Side-chain swaps in an antibody Fv against CutA

The target is the divalent-cation tolerance protein CutA from Myxococcia.

Target sequence: MTDLSLVLVTAPNDDVAARLARGLVEGGLAACVNVVPGVRSFYVWKGALEEETEVQLLIKTRRERFDELAAWIGEHHPYEVPEILAVPIENGSPAYLTWVREQTKARAVL

Starting Fv, with heavy (HC) and light (LC) chains each numbered sequentially: VH: EVKLEESGGGLVQPGGSMKLSCVASGFSIRGYEMNWVRQSPEKGLDWVAEIYLKGNEIVTHYAESVKGRFTISRDDSKNSVYLQMNNLRPEDTGIYYCTPGWLVFKYWGQGTLVTVSA VL: DVVMTQTPLSLPVSLGDQASISCRSSQSVETSRGANFLHWFLQKPGQSPKLLIYKASKRYSGVPERFSGSGSGTDFTLKISRVEAEDLGVYFCSQSLQFPPTFGGGTKLEIK

Predicted complex (target, then binder):
Amino acid sequence: MTDLSLVLVTAPNDDVAARLARGLVEGGLAACVNVVPGVRSFYVWKGALEEETEVQLLIKTRRERFDELAAWIGEHHPYEVPEILAVPIENGSPAYLTWVREQTKARAVL
Amino acid sequence: EVKLEESGGGLVQPGGSMKLSCVASGFSIRGYEMNWVRQSPEKGLDWVAEIYLKGNEIVTHYAESVKGRFTISRDDSKNSVYLQMNNLRPEDTGIYYCTPGWLVFKYWGQGTLVTVSA
Amino acid sequence: DVVMTQTPLSLPVSLGDQASISCRSSQSVETSRGANFLHWFLQKPGQSPKLLIYKASKRYSGVPERFSGSGSGTDFTLKISRVEAEDLGVYFCSQSLQFPPTFGGGTKLEIK
């Protein structure tokens, strides 16, 4: 197990996804955010079955930055209960893992 | 520490022009929406303009009351945002604040006073 | 534009009293996924606005527990359980769901 996480976040559309991705990367909370469109989401919300098209964010960051990242996303996300899930990165190429660590050193975030 | 310092306000006659500046420190403006919000006794707080990057494209939006007269701009190398105000009217009088944010305005500068009066 | 209406315009209190300020929006500020984009600010004399409550009920960092926000849709309330001298000033609500962001007219909290 590495000290890095892949964080899964969904957004309602490309504009929200891009705003979140930019803030995370420019703020040093994430090394990279992949924005994947065309996600179909099925869930129950307030007693009704919902079917939505969403956008998936795949966020690479340090495990130790997760709580800060999740709080930041919660402040800036249009959902009351946004999907924010971390999966530990078991292994990766050493050069890439090093790069992720360098990009996510602590710094001031809005 | 996050700071926003507005400057460039003053007294100007109706029809005149003025350029406001906002210098940010403690964070990079590149990652965030930057706004001008103004405050007057008569209208209270009203949002004026925003600027942000969408990819490599600069996106701007303006309040209807200032469209065509005001231009928001940015210089990322100076970590600064500007507001060029042309054809000023008495109703543009107020304290102008610079604030980062899209959904929540967490940080506000001290403001710079613009007075438009004959 | 979404019109934000605050009541009362002036709220005289004694220190230690409970205070309650109302904000009503002309359109819902609730997202389809349940977030209410209604925020509260305090502006002390000679200062810029400071964020107190975001998304209707969430206290911003450093805000005392005596401040609480509630409401949804179009009707919102800020409560101060025990007013202190440092709480005096003008309170503003704002919405950020509908473009452009708009603000209430303010409620002045002052000593009787």

All structures and binding outcomes here are computed, not measured.

The first variant swaps LC serine 32 to histidine, and it is predicted to bind about as strongly as the starting design. In CDR-L1, the serine's backbone hydrogen-bonds to target Trp45, whereas histidine bonds to target Glu52. The trade appears even, and the starting design remains the incumbent, the best design so far.

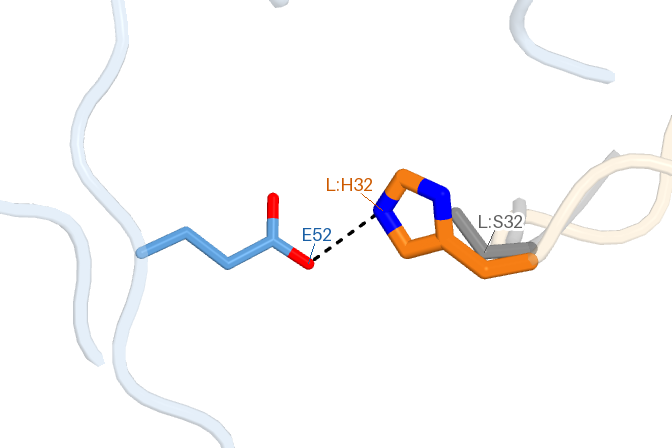
LC serine 32 to histidine, with the old side chain gray, the new one orange and target Glu52 blue. Each close-up shows one of several predicted models, with close polar atoms joined by dashes; some don't hold up in repeat predictions, and the text doesn't count them.

Swapping HC proline 100 to phenylalanine produces looser predicted binding than the incumbent's. This CDR-H3 proline rests against the target's terminal Leu110, as do HC Val2, Phe27, Tyr32 and Tyr107. The phenylalanine cannot be placed reliably, so crowding is only a guess at the cause. Proline stays.

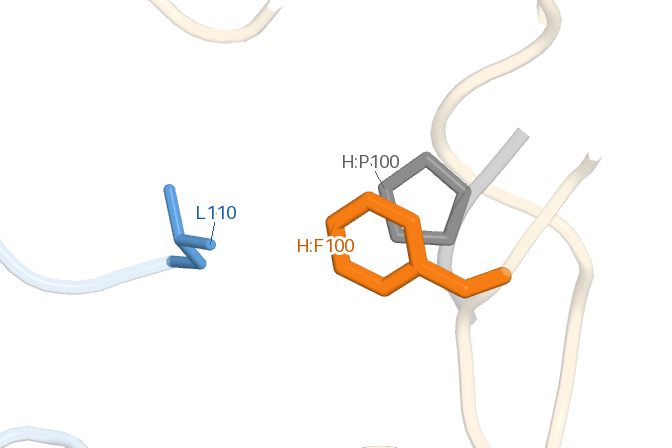
HC proline 100 to phenylalanine, with target Leu110.

Upon swapping HC tyrosine 52 to arginine, the complex is predicted to form more readily. The CDR-H2 tyrosine lies against target Arg19 and hydrogen-bonds to it. Arginine keeps the packing and adds a salt bridge to target Asp15, though it brings a like charge near Arg19. Elsewhere, HC Tyr32 gains a hydrogen bond to target Trp72, the HC Gly55 backbone gains one to target Arg22, and HC Leu103 meets target His77. Together these seem to outweigh the repulsion, and this variant becomes the incumbent.

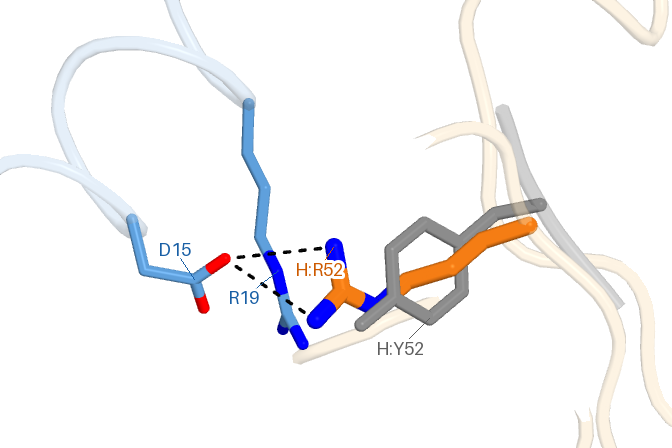
HC tyrosine 52 to arginine, with target Asp15 and Arg19.

Changing HC arginine 52 to glutamate renders the modelled binder less sticky toward the target. Glutamate forms salt bridges with target Arg19 and Arg22, while HC Lys54 takes over the bridge to target Asp15. The charges look well matched, so they do not explain the decline. Packing on target Arg19, which tyrosine and arginine both supply and glutamate lacks, may matter more. Arginine is kept.

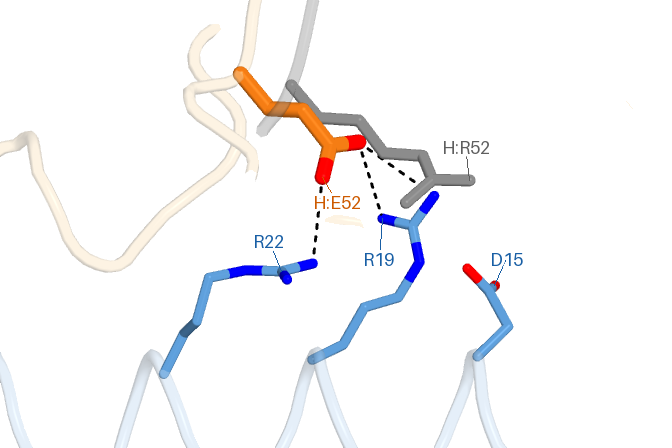
HC arginine 52 to glutamate, with target Asp15, Arg19 and Arg22.

Swapping HC lysine 54 to serine is expected to reduce affinity. This CDR-H2 lysine only grazes target Asp15 and Arg22, and serine makes no lasting contact. A long, positive side chain can attract an aspartate without a fixed salt bridge, which may be what is lost. Lysine stays.

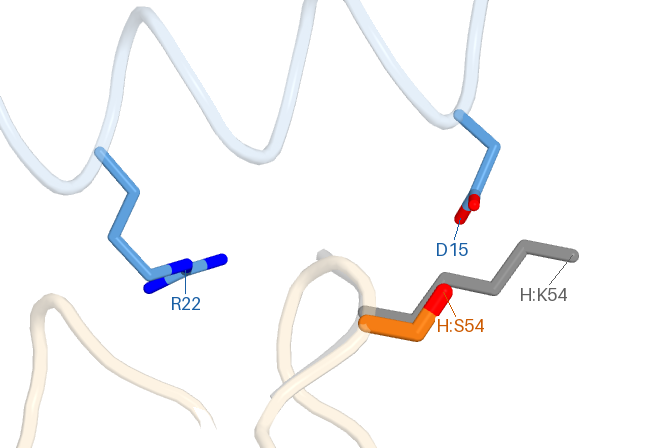
HC lysine 54 to serine, with target Asp15 and Arg22.

Changing HC leucine 53 to glutamine pushes predicted binding downward. Both side chains lie against target Arg22, but with glutamine the HC Gly55 backbone loses its hydrogen bond to that arginine. Leucine, which is retained, may better suit the arginine's hydrocarbon stem and help position CDR-H2.

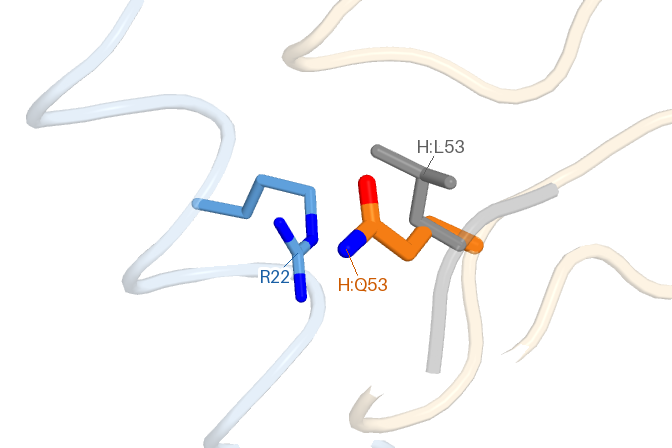
HC leucine 53 to glutamine, with target Arg22.

The variant with LC phenylalanine 37 changed to leucine is predicted to bind more strongly than the incumbent. The CDR-L1 ring touches target Pro78, while leucine has no consistent partner on the target in this model. The contacts do not explain the gain, although a smaller hydrophobic residue might let the loop settle more easily. Leucine is carried forward.

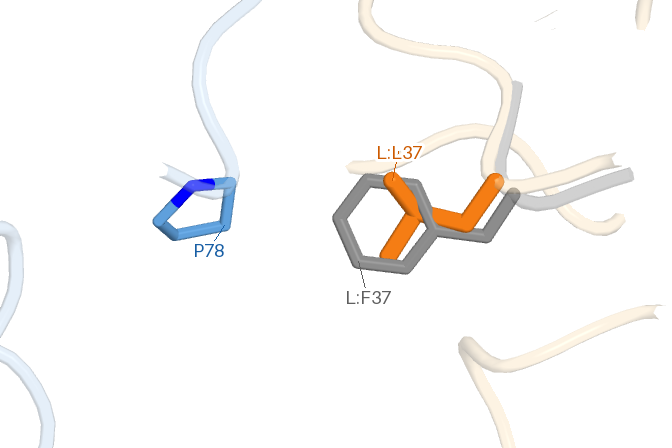
LC phenylalanine 37 to leucine, with target Pro78.

LC serine 32 to histidine, tried again on this new incumbent, produces roughly equivalent predicted binding. Serine now only brushes target Trp45, and histidine again hydrogen-bonds to target Glu52. The new bond may just repay the cost of stripping water from its partners. Serine stays.

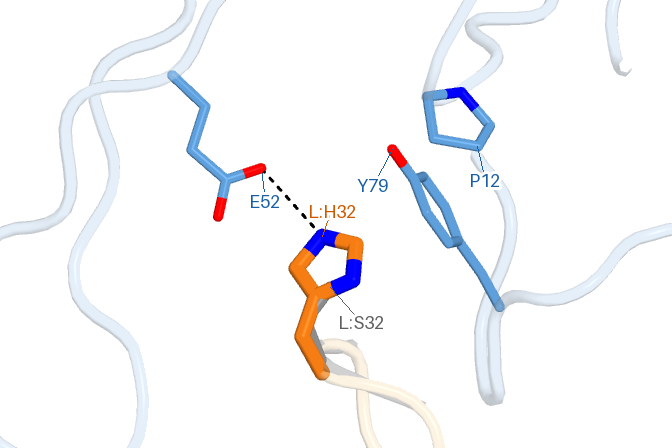
LC serine 32 to histidine, with target Pro12, Glu52 and Tyr79.

Upon swapping HC glycine 31 to phenylalanine, the complex is predicted to form less readily. The CDR-H1 glycine skims the target helix at Arg22, Gly23 and Glu26. The new ring leans on target Arg22, HC Tyr32 gains packing with target Gly23 and Glu26, and HC Tyr107 bonds to the backbone of target Val109. However, target Glu26 loses its hydrogen bond with HC Ser28 and both its packing and salt bridge with HC Arg30. The added bulk probably shifts the loop, and glycine is kept.

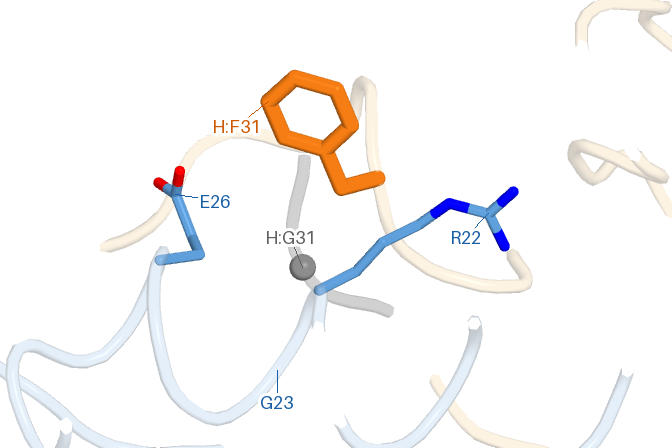
HC glycine 31 to phenylalanine, with target Arg22, Gly23 and Glu26.

Changing HC tyrosine 32 to arginine leaves the modelled binder less sticky. This CDR-H1 tyrosine packs against target Trp72 and Leu110, hydrogen-bonding to the former and to the backbone of the latter. Arginine keeps only the Leu110 packing, and HC Ser28 loses its bond to target Glu26. A flexible, charged chain apparently cannot replace a rigid ring with a polar tip, so tyrosine stays.

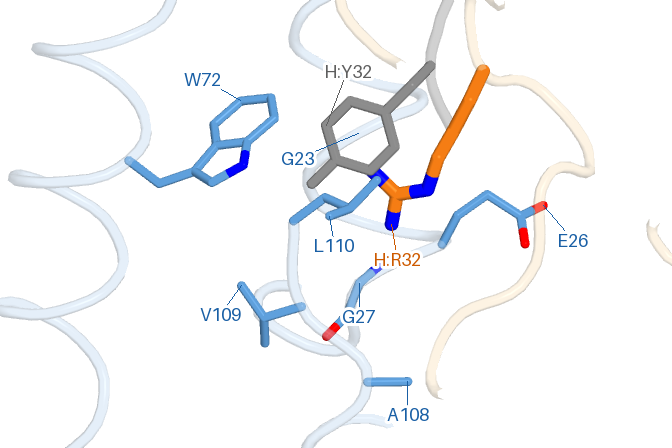
HC tyrosine 32 to arginine, with target residues including Glu26, Trp72 and Leu110.

Swapping HC glycine 31 to leucine is expected to reduce affinity sharply. Leucine presses on target Glu26, which glycine only skims, and that glutamate loses its hydrogen bond with HC Ser28 and its packing with HC Arg30. HC Lys106 also stops packing against target Leu110. Both swaps at this position suggest too little room, though the contacts do not clearly show why leucine costs more. Glycine stays.

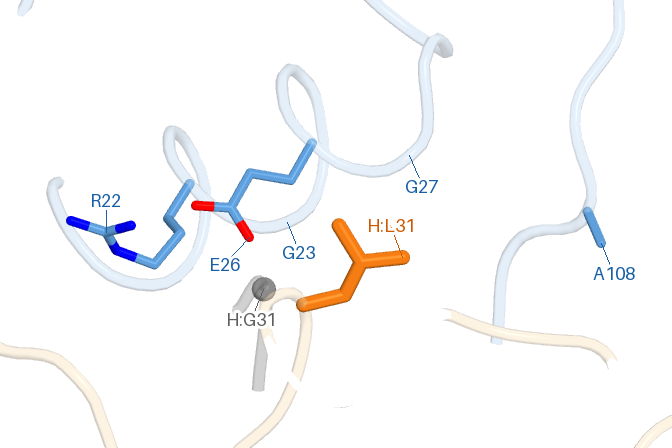
HC glycine 31 to leucine, with target residues including Arg22, Gly23 and Glu26.

Changing HC tyrosine 32 to leucine moves computed binding downward. Like arginine, leucine still touches target Leu110 but gives up the Trp72 packing and both hydrogen bonds. The HC Ser28 bond to target Glu26 and the HC Lys106 packing on target Leu110 also go. Hydrophobicity alone seems insufficient here, and the incumbent stands.

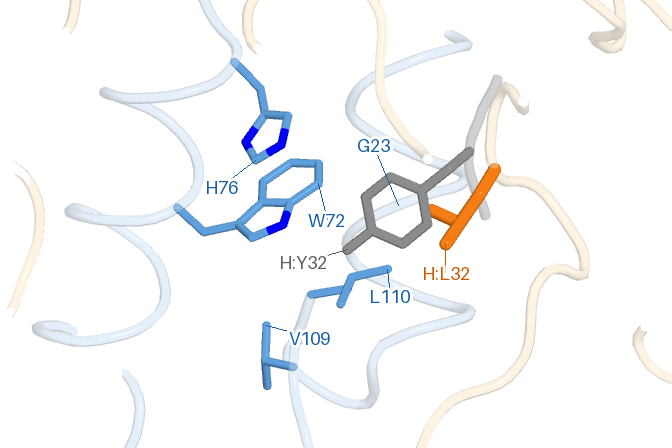
HC tyrosine 32 to leucine, with target residues including Trp72, His76 and Leu110.

The variant with LC glycine 34 changed to phenylalanine is predicted to bind more strongly than the incumbent. This CDR-L1 glycine hardly reaches target Trp45 and Glu80, whereas the ring settles against target Pro12, Pro78 and Tyr79. LC Arg33 gains packing on target Trp45, and LC Ala35 forms a backbone-to-backbone hydrogen bond with target Pro78. Hydrogen bonds are lost from LC Thr31 to target Pro78, LC Arg33 to target Tyr79, and HC Ser28 to target Glu26. Prolines and tyrosine offer good surfaces for an aromatic ring, which plausibly outweighs those losses. This variant becomes the incumbent.

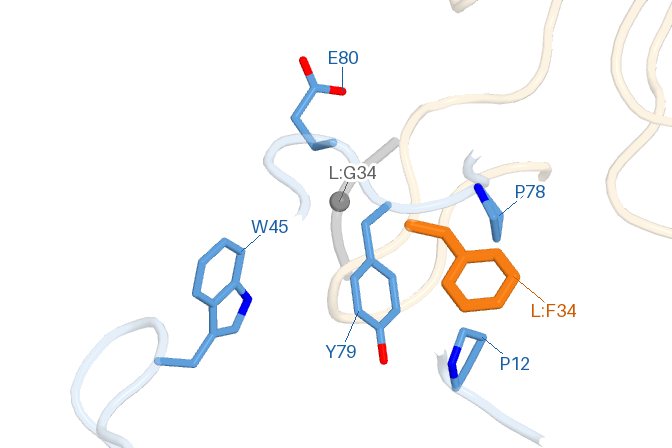
LC glycine 34 to phenylalanine, with target Pro12, Trp45, Pro78, Tyr79 and Glu80.

Swapping HC phenylalanine 27 to asparagine produces looser predicted binding. The CDR-H1 ring sits against target Leu110, while asparagine merely grazes target Arg107. HC Tyr32 gains contact with target Gly23 but loses its hold on target Trp72 and its bond to the Leu110 backbone. Phenylalanine may therefore both cover the leucine and position the nearby tyrosine, and it is kept.

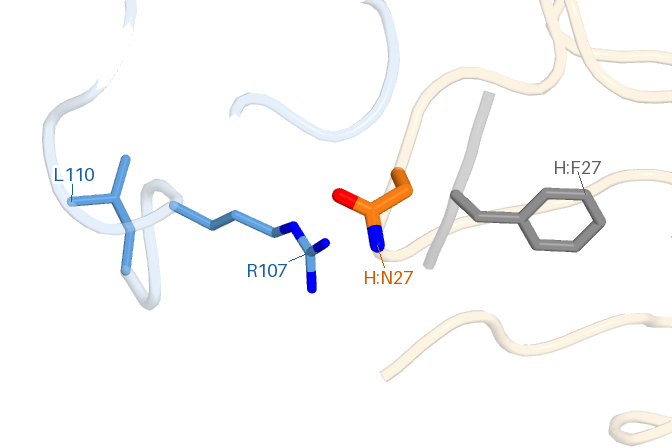
HC phenylalanine 27 to asparagine, with target Arg107 and Leu110.

Upon swapping HC glycine 55 to serine, the complex is predicted to form about as readily. The CDR-H2 backbone hydrogen bond to target Arg22 disappears, and serine finds no stable replacement. That bond seems dispensable, so its loss alone probably does not explain the earlier result with HC Gln53. The incumbent is unchanged.

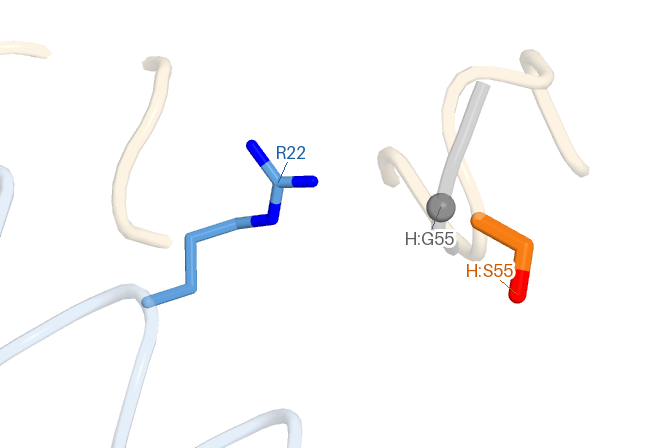
HC glycine 55 to serine, with target Arg22.

The best design overall combines HC tyrosine 52 to arginine, LC phenylalanine 37 to leucine and LC glycine 34 to phenylalanine. It is predicted to bind far better than the start, with moderate confidence in the modelled interface.

Final sequence: VH: EVKLEESGGGLVQPGGSMKLSCVASGFSIRGYEMNWVRQSPEKGLDWVAEIRLKGNEIVTHYAESVKGRFTISRDDSKNSVYLQMNNLRPEDTGIYYCTPGWLVFKYWGQGTLVTVSA VL: DVVMTQTPLSLPVSLGDQASISCRSSQSVETSRFANLLHWFLQKPGQSPKLLIYKASKRYSGVPERFSGSGSGTDFTLKISRVEAEDLGVYFCSQSLQFPPTFGGGTKLEIK

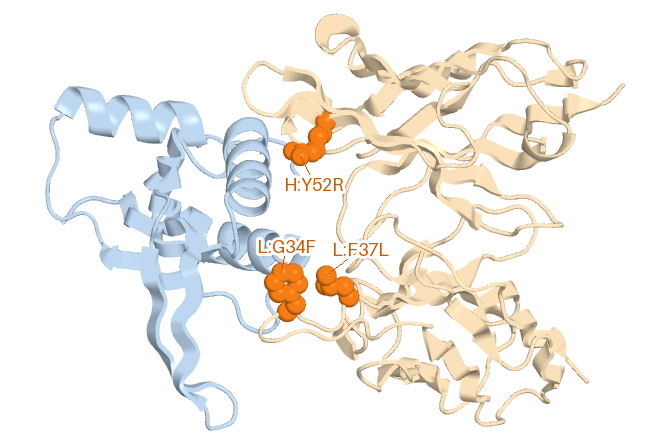
The whole final complex, with the target pale blue, the binder pale orange and side chains that differ from the start as orange spheres.

Along the target helix from Asp15 to Glu26, the predictions favor side chains that pack as well as pair charges. They prefer arginine at HC 52 over tyrosine or glutamate, followed by HC Leu53 and HC Lys54, which also bridges to target Asp15 in the final model. Around target Trp72 and Leu110, they favor keeping HC Phe27, Tyr32 and Pro100. Near target Pro78, they favor an aromatic ring at LC 34 and the smaller leucine at LC 37, which does touch that proline in the final model. HC Arg30, Glu33, Trp102, Leu103 and Lys106, and LC Glu30, Arg33 and Lys55, also carry the modelled interface, but no swap tests them.

The predictions disfavor bulk at HC 31, phenylalanine at HC 100, loss of the rings at HC 27 and 32, and neutral polar replacements at HC 53 and 54. Histidine at LC 32 and serine at HC 55 make little difference. Added bulk is favored where it finds nonpolar surface to cover, and disfavored where it appears to crowd a loop already close to the target.